# A minibinder interface on an ArsR family regulator

A tryptophan on a long helix near the target's C-terminus was the landmark of this site, with nonpolar side chains of the binder around its ring and a glutamate hydrogen-bonded to it. The target was a transcriptional regulator of the ArsR family, and the binder was a three-helix minibinder of 75 residues. All structures and binding changes described here were computational predictions, not experimental observations.

Target sequence: METNGEGALGLLGDPSRRAIFELLARHPCSVQELTDLLPISRPAVSQHLKVLKDGGLVVSRAEGTRRIYQLRPDGVTALRTWLDGVWQDALTGFQKQAEASTPGLEPDPNDHLNDEPEER

Starting binder: SEIERLYQEVVKRSYEVRRAEDAGDIVETKRARRRMKKALEAYLDEVERTGIGAHSIRARQARFILLQLELMEAL

Folding the sequences together gives this model.
Amino acid sequence: METNGEGALGLLGDPSRRAIFELLARHPCSVQELTDLLPISRPAVSQHLKVLKDGGLVVSRAEGTRRIYQLRPDGVTALRTWLDGVWQDALTGFQKQAEASTPGLEPDPNDHLNDEPEER
Amino acid sequence: SEIERLYQEVVKRSYEVRRAEDAGDIVETKRARRRMKKALEAYLDEVERTGIGAHSIRARQARFILLQLELMEAL
């Protein structure tokens, strides 16, 4: 079974959600503190936090009248360990792809009958 | 082409990263990863500007590698 780390990369593909994650990596924050630091609305911050919490990367606690969010410590350790483990394979795969071929992904240039500019 | 030149710069930087990691040199590893990250950004910016290869295997791998580098830097 693979892995909170792989799911975490999907969760952190959204730039705003990743920015929230990175801020929480520095210290715990409330929704308002995150909203003050980011160019997105408070409802958007709340929704991103819900996604991160449901995904297992973030936890929250009540502190007085505020809810404080932080990275889940064991989730951060697992993510770091997973990244270290897959990074070597990812780097190797990139290098193998670069060495193995010049991409033949484009249509044959001599096929100009089908290569005209196109309105879309 | 500029896209090909930028891609080959990413490739060059990837080998610098591998070398630093194999040597166990923590400081050079961080520097090499940052250089590779910058090369990836330049390549992907050109892909986006031109639209050429935007859905290619190269661009997909580049985005995936860039995300990993960003996360490793943040953690």

Binder helix 1 lay along target residues Trp87 to Glu99, and helix 2 contributed Met36. Helix 3 ran past target Trp87 toward a patch that included target Leu9, Leu12, Arg18 and Phe21. Each round was made from the current lead, initially the starting binder, and compared with it. All replacements refer to binder residues.

## The target's long helix and its neighbouring patches

Round 1 introduced p.Ser14Asp in helix 1 and was predicted to be strongly deleterious. Binder Ser14 had nestled against target Phe94 and Gln95, hydrogen-bonding to the latter. The variant could not be placed reliably on the target. Aspartate is larger than serine and costly to strip of water, so it probably fitted poorly beside an aromatic ring. Serine was retained.

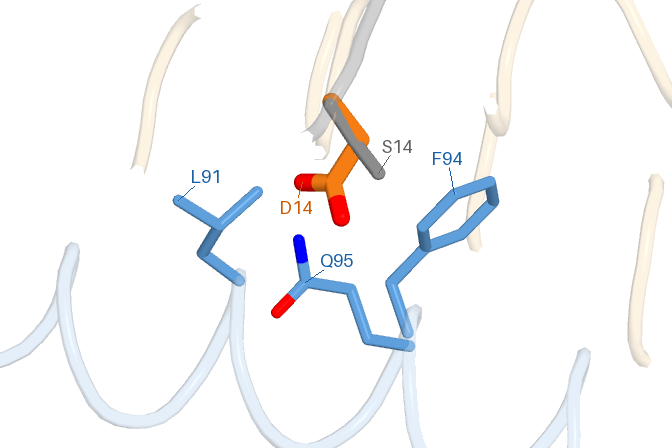
The p.Ser14Asp variant laid onto the earlier pose, with the old side chain gray, the new one orange, and target Leu91, Phe94 and Gln95 blue. Only one of the repeated predictions is pictured each time, with dashes for its possible hydrogen bonds; only those that persist from model to model count as bonds in the text.

In round 2, p.Arg58Trp in helix 3 scored level with the current lead. Arginine had only grazed target Ser101, whereas tryptophan hydrogen-bonded to it and also lay against target Gln97, Thr102, Pro103 and Asp108. This added surface was where the target helix gave way to a polar, probably mobile tail, which may explain why it earned nothing. The replacement was not kept.

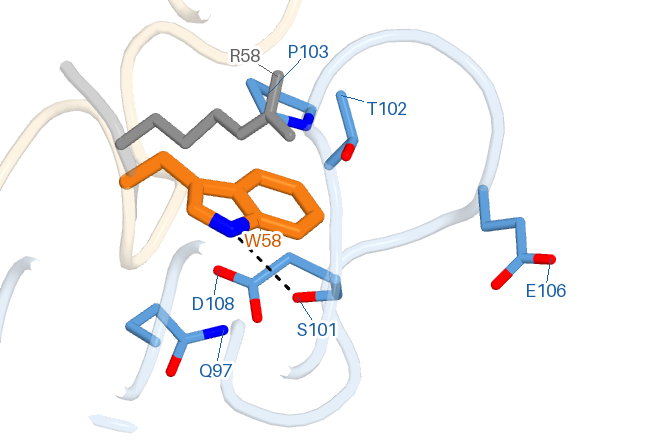
Binder p.Arg58Trp with target Gln97, Ser101, Thr102, Pro103 and Asp108.

Round 3 combined p.Glu21Arg in helix 1 with p.Leu69Pro in helix 3, for a large predicted loss. Binder Glu21 had hydrogen-bonded to target Trp87 and Gln88, and binder Leu69 had rested against the same tryptophan. No dependable arrangement emerged for the variant, which was dropped. Arginine cannot accept hydrogen bonds as glutamate does, and proline disrupts helices, so either could have been responsible.

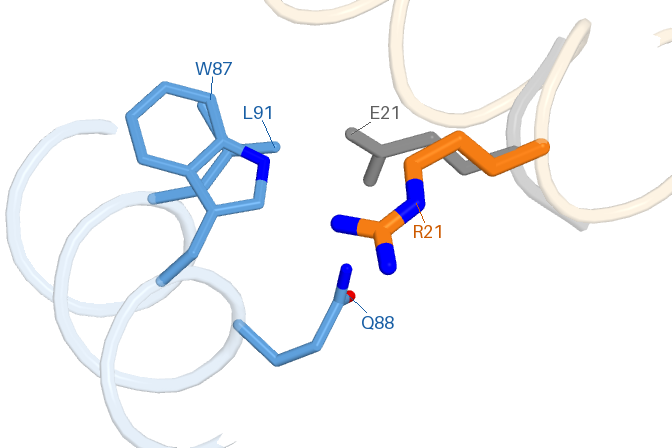
Binder p.Glu21Arg laid onto the earlier pose, beside target Trp87, Gln88 and Leu91.

The helix 3 replacement p.Gln68Phe, in round 4, was predicted to be neutral. Glutamine had touched target Leu83 and Trp87, and phenylalanine extended that reach to target Leu9, Trp82, Val86 and Ala90. Meanwhile, binder Ala74 lost contact with target Glu22. The nonpolar pocket evidently had room for a ring, but filling it was not enough to displace the current lead.

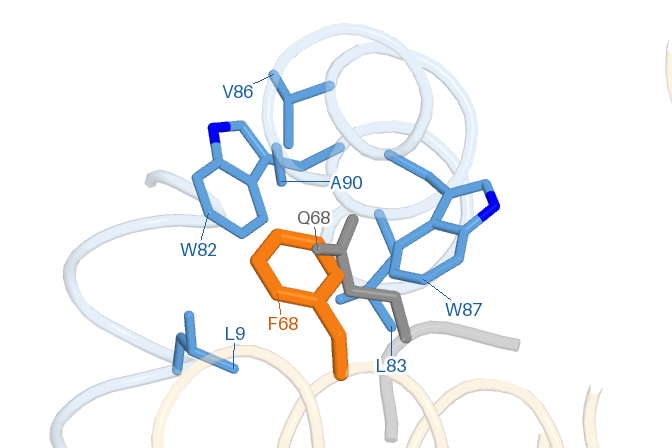
Binder p.Gln68Phe among target Leu9, Trp82, Leu83, Val86, Trp87 and Ala90.

Round 5 paired p.Ser56Val in a loop with p.Leu67Asn in helix 3, and the prediction was essentially unchanged. Neither residue at position 56 engaged the target consistently. Binder Leu67 had leaned on target Leu9 and Arg18, while asparagine merely brushed that arginine. Binder Phe64 switched from target Leu9 to Ala90, and binder Gln68 left target Leu83. The leucine's contacts appeared dispensable in this setting, though the pair was not adopted.

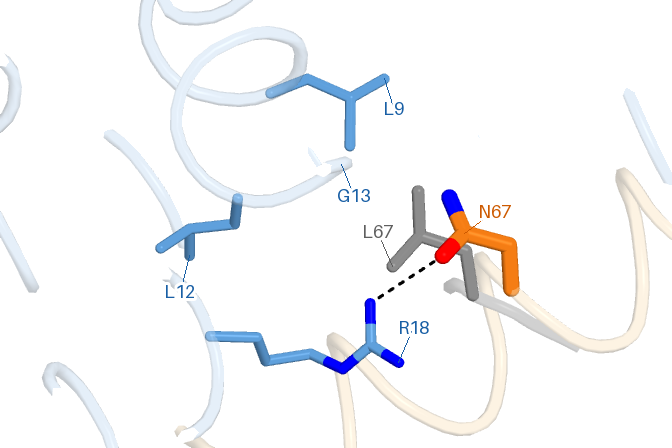
Binder p.Leu67Asn near target Leu9, Leu12, Gly13 and Arg18.

With p.Ile65Ser and p.Gln68Arg, both in helix 3, round 6 scored far below the current lead. Binder Ile65 had covered target Trp87 and Ala90, next to binder Gln68 on target Leu83 and Trp87. The variant's position on the target was too uncertain to interpret. Removing a nonpolar side chain while bringing a charge into this hydrophobic stretch was a plausible cause, but the effects could not be separated. Both replacements were discarded.

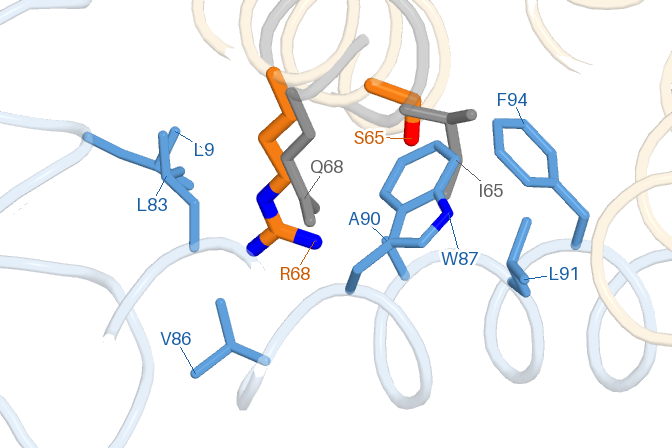
Binder p.Gln68Arg and p.Ile65Ser with target Leu83, Val86, Trp87, Ala90 and Phe94.

Round 7 brought p.Val10Ala in helix 1 together with p.Gln68Tyr and gave a predicted gain. Alanine gave up most of valine's contact with target Phe94. Tyrosine stayed against target Leu83 and Trp87 and added a hydrogen bond to target Asp84.

Nearby, binder Gln61 gained a hydrogen bond to the backbone of target Gly93, and binder Phe64 took over target Ala90 from binder Ile65. Binder Met72 moved from target Trp87 to Arg80, and binder Leu75 left target Leu79. Because phenylalanine at position 68 had been neutral, the tyrosine hydroxyl may have mattered, but so may the smaller residue at position 10. Both replacements entered the current lead.

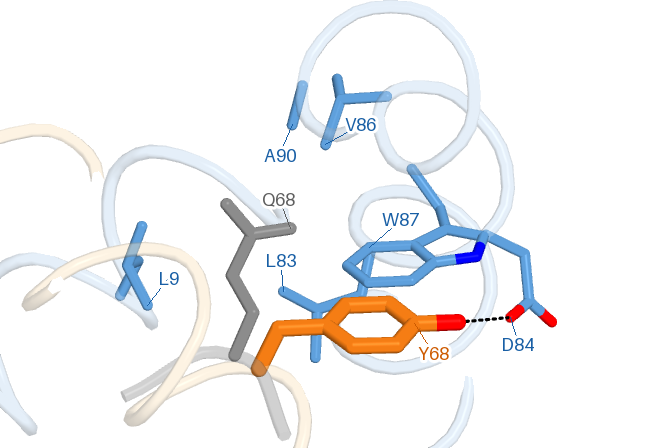
Binder p.Gln68Tyr with target Leu9, Leu83, Asp84, Val86, Trp87 and Ala90.

In round 8, p.Glu21Arg returned alongside the C-terminal p.Leu75Pro, a combination predicted to be strongly deleterious. Binder Glu21 had rested on target Trp87 and hydrogen-bonded to it and to Gln88. Binder Leu75 had contacted target Phe21, Val76 and Arg80, with a backbone hydrogen bond to that arginine. As in round 3, no trustworthy complex resulted, and the pair was set aside. Suspicion fell on the shared charge reversal, although a proline accompanied it each time.

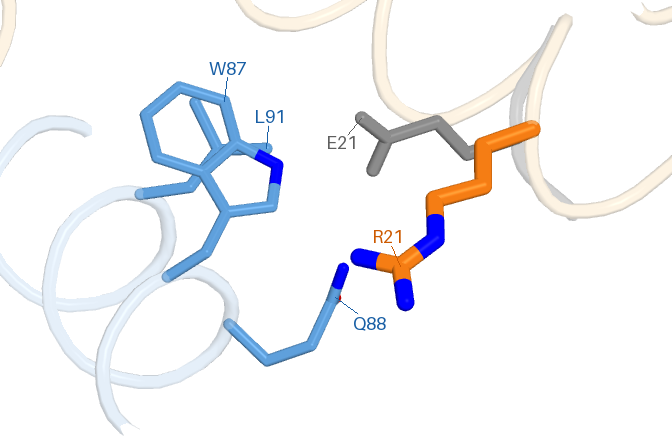
Binder p.Glu21Arg superimposed on the earlier pose, with target Trp87, Gln88 and Leu91.

Round 9, with p.Ile52Lys in a loop and p.Ile65Ala, produced a large predicted loss. Position 52 made no lasting target contact in either form. Binder Ile65 had sat against target Trp87 and Phe94, whereas alanine scarcely reached the tryptophan. Binder Met36 gained contact with that ring, but binder Gln61 lost target Gly93 and Phe94, and binder Leu67 lost target Arg18. A gap at the centre of the interface seemed the likelier cause, though the lysine could have affected the binder's fold. Neither was kept.

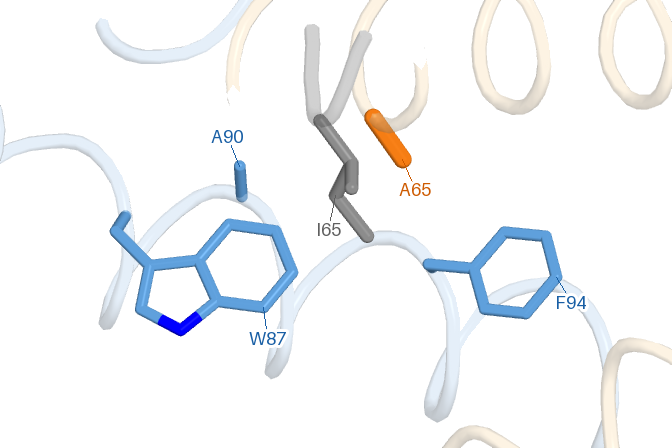
Binder p.Ile65Ala facing target Trp87, Ala90 and Phe94.

## The two ends of the interface and the polar face of helix 1

Round 10 made the single replacement p.Leu71Ile, late in helix 3, and scored above the current lead. Leucine had touched target Leu12, Arg18, Phe21 and Leu83. Isoleucine retained only Leu12 and Leu83 of these, while binder Met72 gained contact with target Leu83. The two side chains are isomers, so a better shape for this nonpolar patch was a reasonable inference, although the contacts alone did not explain the gain. Ile71 was carried forward.

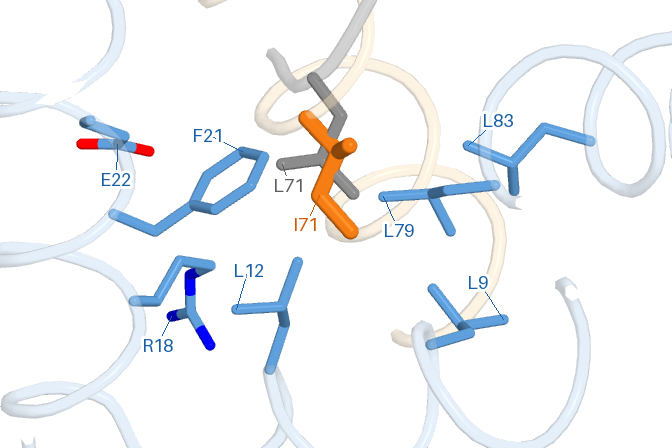
Binder p.Leu71Ile among target Leu12, Arg18, Phe21, Leu79 and Leu83.

For p.Gln8Leu in helix 1, round 11 returned a neutral prediction. Glutamine had no persistent partner on the target. Leucine reached target Thr102, to which binder Arg58 also formed a hydrogen bond. As in round 2, extra contact with the target's tail seemed to count for little, and Gln8 stayed in the binder.

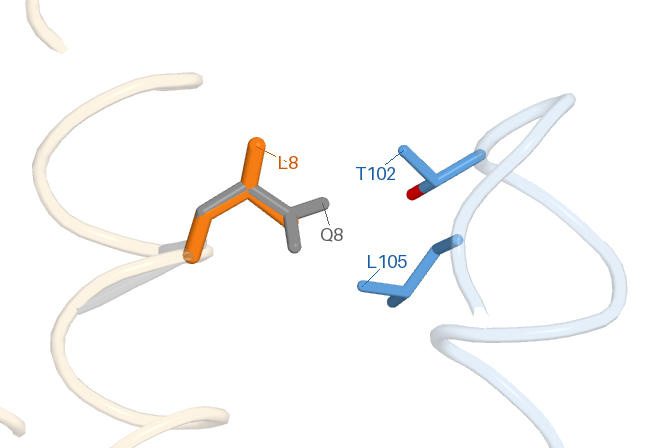
Binder p.Gln8Leu near target Thr102 and Leu105, with the old binder laid onto the new pose.

Round 12 joined p.Glu21His to the loop replacement p.Gly51Ser and scored far below the current lead. Histidine lost glutamate's hydrogen bonds to target Trp87 and Gln88, keeping only a glancing contact with the latter. The binder shifted: its Tyr68, Ile71 and Met72 met target Val86, Ala8 and Trp87, respectively, and its Leu67 left target Arg18. Position 51 stayed clear of steady contact, though losing glycine can strain a loop. The rejected pair again suggested a need for the carboxylate at position 21, without isolating it.

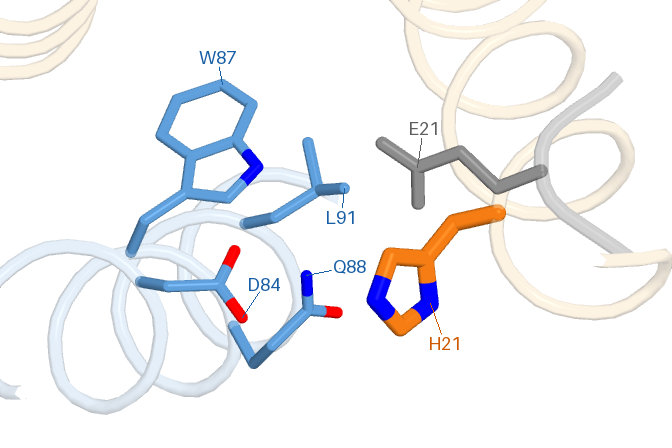
Binder p.Glu21His with target Asp84, Trp87, Gln88 and Leu91.

The helix 3 replacements p.Ala62Ser and p.Ala74Ile, in round 13, were together predicted to be beneficial. Serine made faint contact with target Phe94, where alanine had no steady partner. Isoleucine at position 74 kept the contact with target Glu22 and reached target Phe21. Binder Tyr68 spread onto target Leu9, Trp82 and Ala90, while binder Phe64 left target Leu9 and Ala90 and binder Met72 left target Leu83. Covering the Phe21 ring with a larger nonpolar group was an attractive explanation, but neither replacement was tested alone. Both joined the current lead.

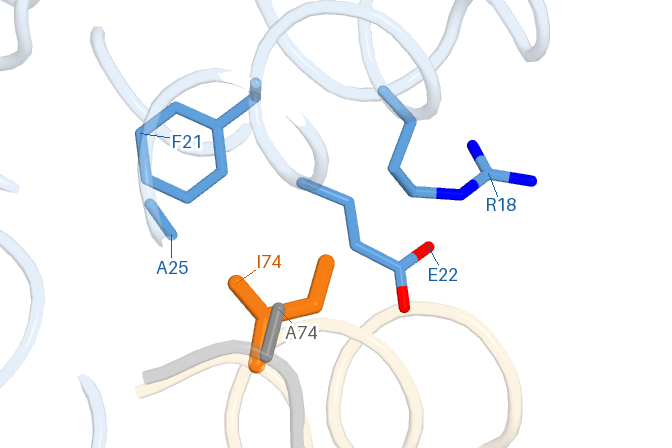
Binder p.Ala74Ile beside target Arg18, Phe21, Glu22 and Ala25.

Round 14 tested p.Arg18His in binder helix 1, with no appreciable predicted change. The arginine had lain along target Leu91 and hydrogen-bonded to target Gln88, Thr92 and Gln95. Histidine preserved the Leu91 contact and the bond to Gln95. The other bonds may have been worth little because water competes for such polar groups. The current lead kept its arginine.

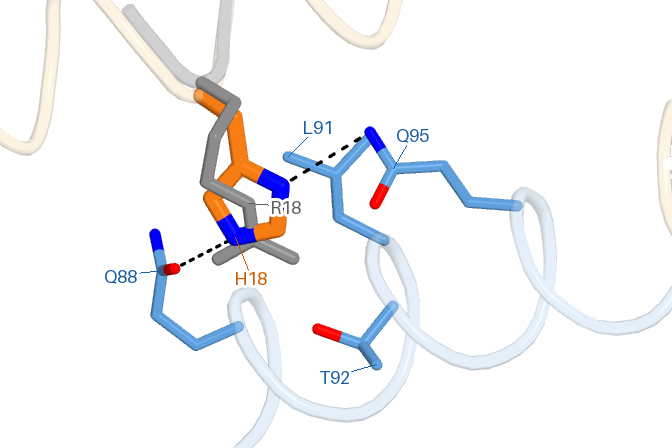
Binder p.Arg18His with target Gln88, Leu91, Thr92 and Gln95.

## The nonpolar surface around target Trp87

In round 15, p.Val11Ile in helix 1 and p.Ile65Lys led to a large predicted loss. Position 11 still touched target Phe94 and Ala98, and position 65 still touched target Trp87, Ala90 and Phe94, but the binder moved. Its Tyr7 lost target Ala98, its Leu40 lost target Phe94, and its Arg18 traded a hydrogen bond to target Gln95 for one to the backbone of target Gln88. Binder Met36 and Phe64 gained target Trp87 and Leu9, respectively. Burying lysine's charge was probably costly, although crowding at position 11 could also have contributed. The pair was dropped.

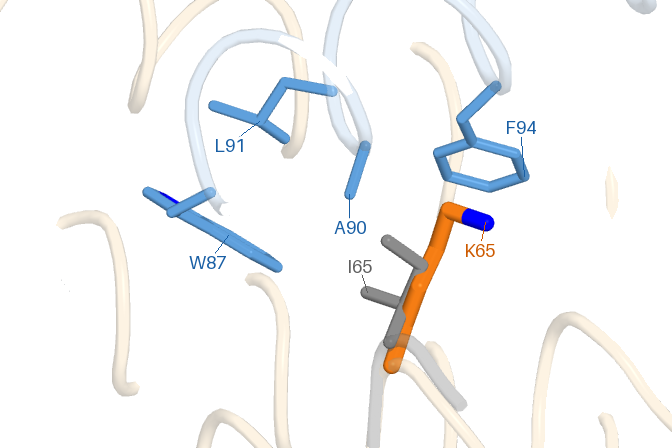
Binder p.Ile65Lys facing target Trp87, Ala90, Leu91 and Phe94.

Round 16 combined p.Tyr68Leu with p.Leu75Val and was predicted to be neutral. Leucine at position 68 held target Val86 and Trp87 but gave up Leu9, Trp82, Leu83 and Ala90. Valine at position 75 preserved the contacts with target Phe21, Leu79 and Arg80, including the backbone hydrogen bond, and added Leu83. Binder Phe64 returned to target Leu9 and Ala90, and binder Met72 to target Leu83, while binder Leu67 and Ile71 lost target Arg18 and Leu79, respectively. Neighbours apparently covered much of the surface the ring had vacated. The current lead was unchanged.

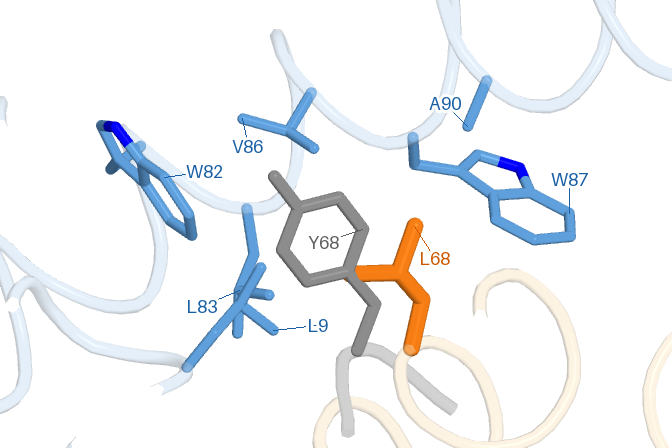
Binder p.Tyr68Leu among target Leu9, Trp82, Leu83, Val86, Trp87 and Ala90.

## The interface as a whole

The best design overall came from round 13 and scored far above the starting binder in predicted binding. It carried p.Val10Ala, p.Ala62Ser, p.Gln68Tyr, p.Leu71Ile and p.Ala74Ile.

Final binder: SEIERLYQEAVKRSYEVRRAEDAGDIVETKRARRRMKKALEAYLDEVERTGIGAHSIRARQSRFILLYLEIMEIL

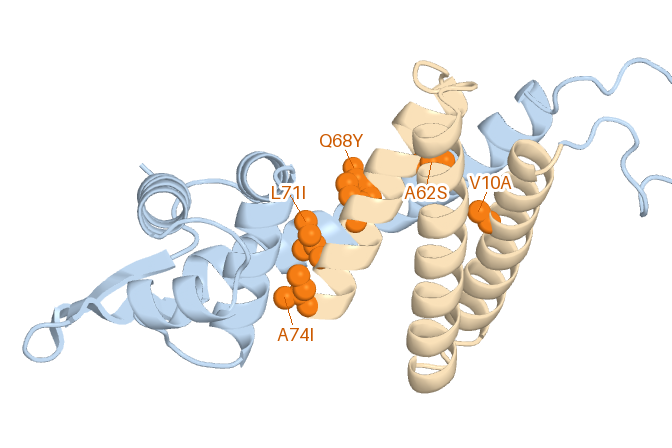
The whole final complex, with the target pale blue, the binder pale orange, and side chains that differ from the start as orange spheres.

The predictions favored a nonpolar centre bordered by well-placed hydrogen bonds. On the binder, that meant isoleucine at position 65 against target Trp87, Ala90 and Phe94, glutamate at 21 for target Trp87 and Gln88, and a small, uncharged serine at 14 beside target Phe94 and Gln95. Toward the C-terminus, they favored isoleucine over leucine at 71, facing target Leu12 and Leu83. Tyrosine at 68 and isoleucine at 74 were each favored as part of a pair. Position 68 accepted several uncharged side chains, and leucine or valine at 75 covered target Phe21 and Leu79.

The predictions argued against aspartate at binder position 14. On the weaker evidence of paired replacements, they also disfavored small or charged residues at 65, arginine or histidine at 21, arginine at 68, and proline at 69 or 75. Reaching further onto the target's tail brought no predicted benefit, and the favored designs kept the surface from target Phe21 through Trp87 to Phe94 covered with closely fitting, mostly nonpolar side chains.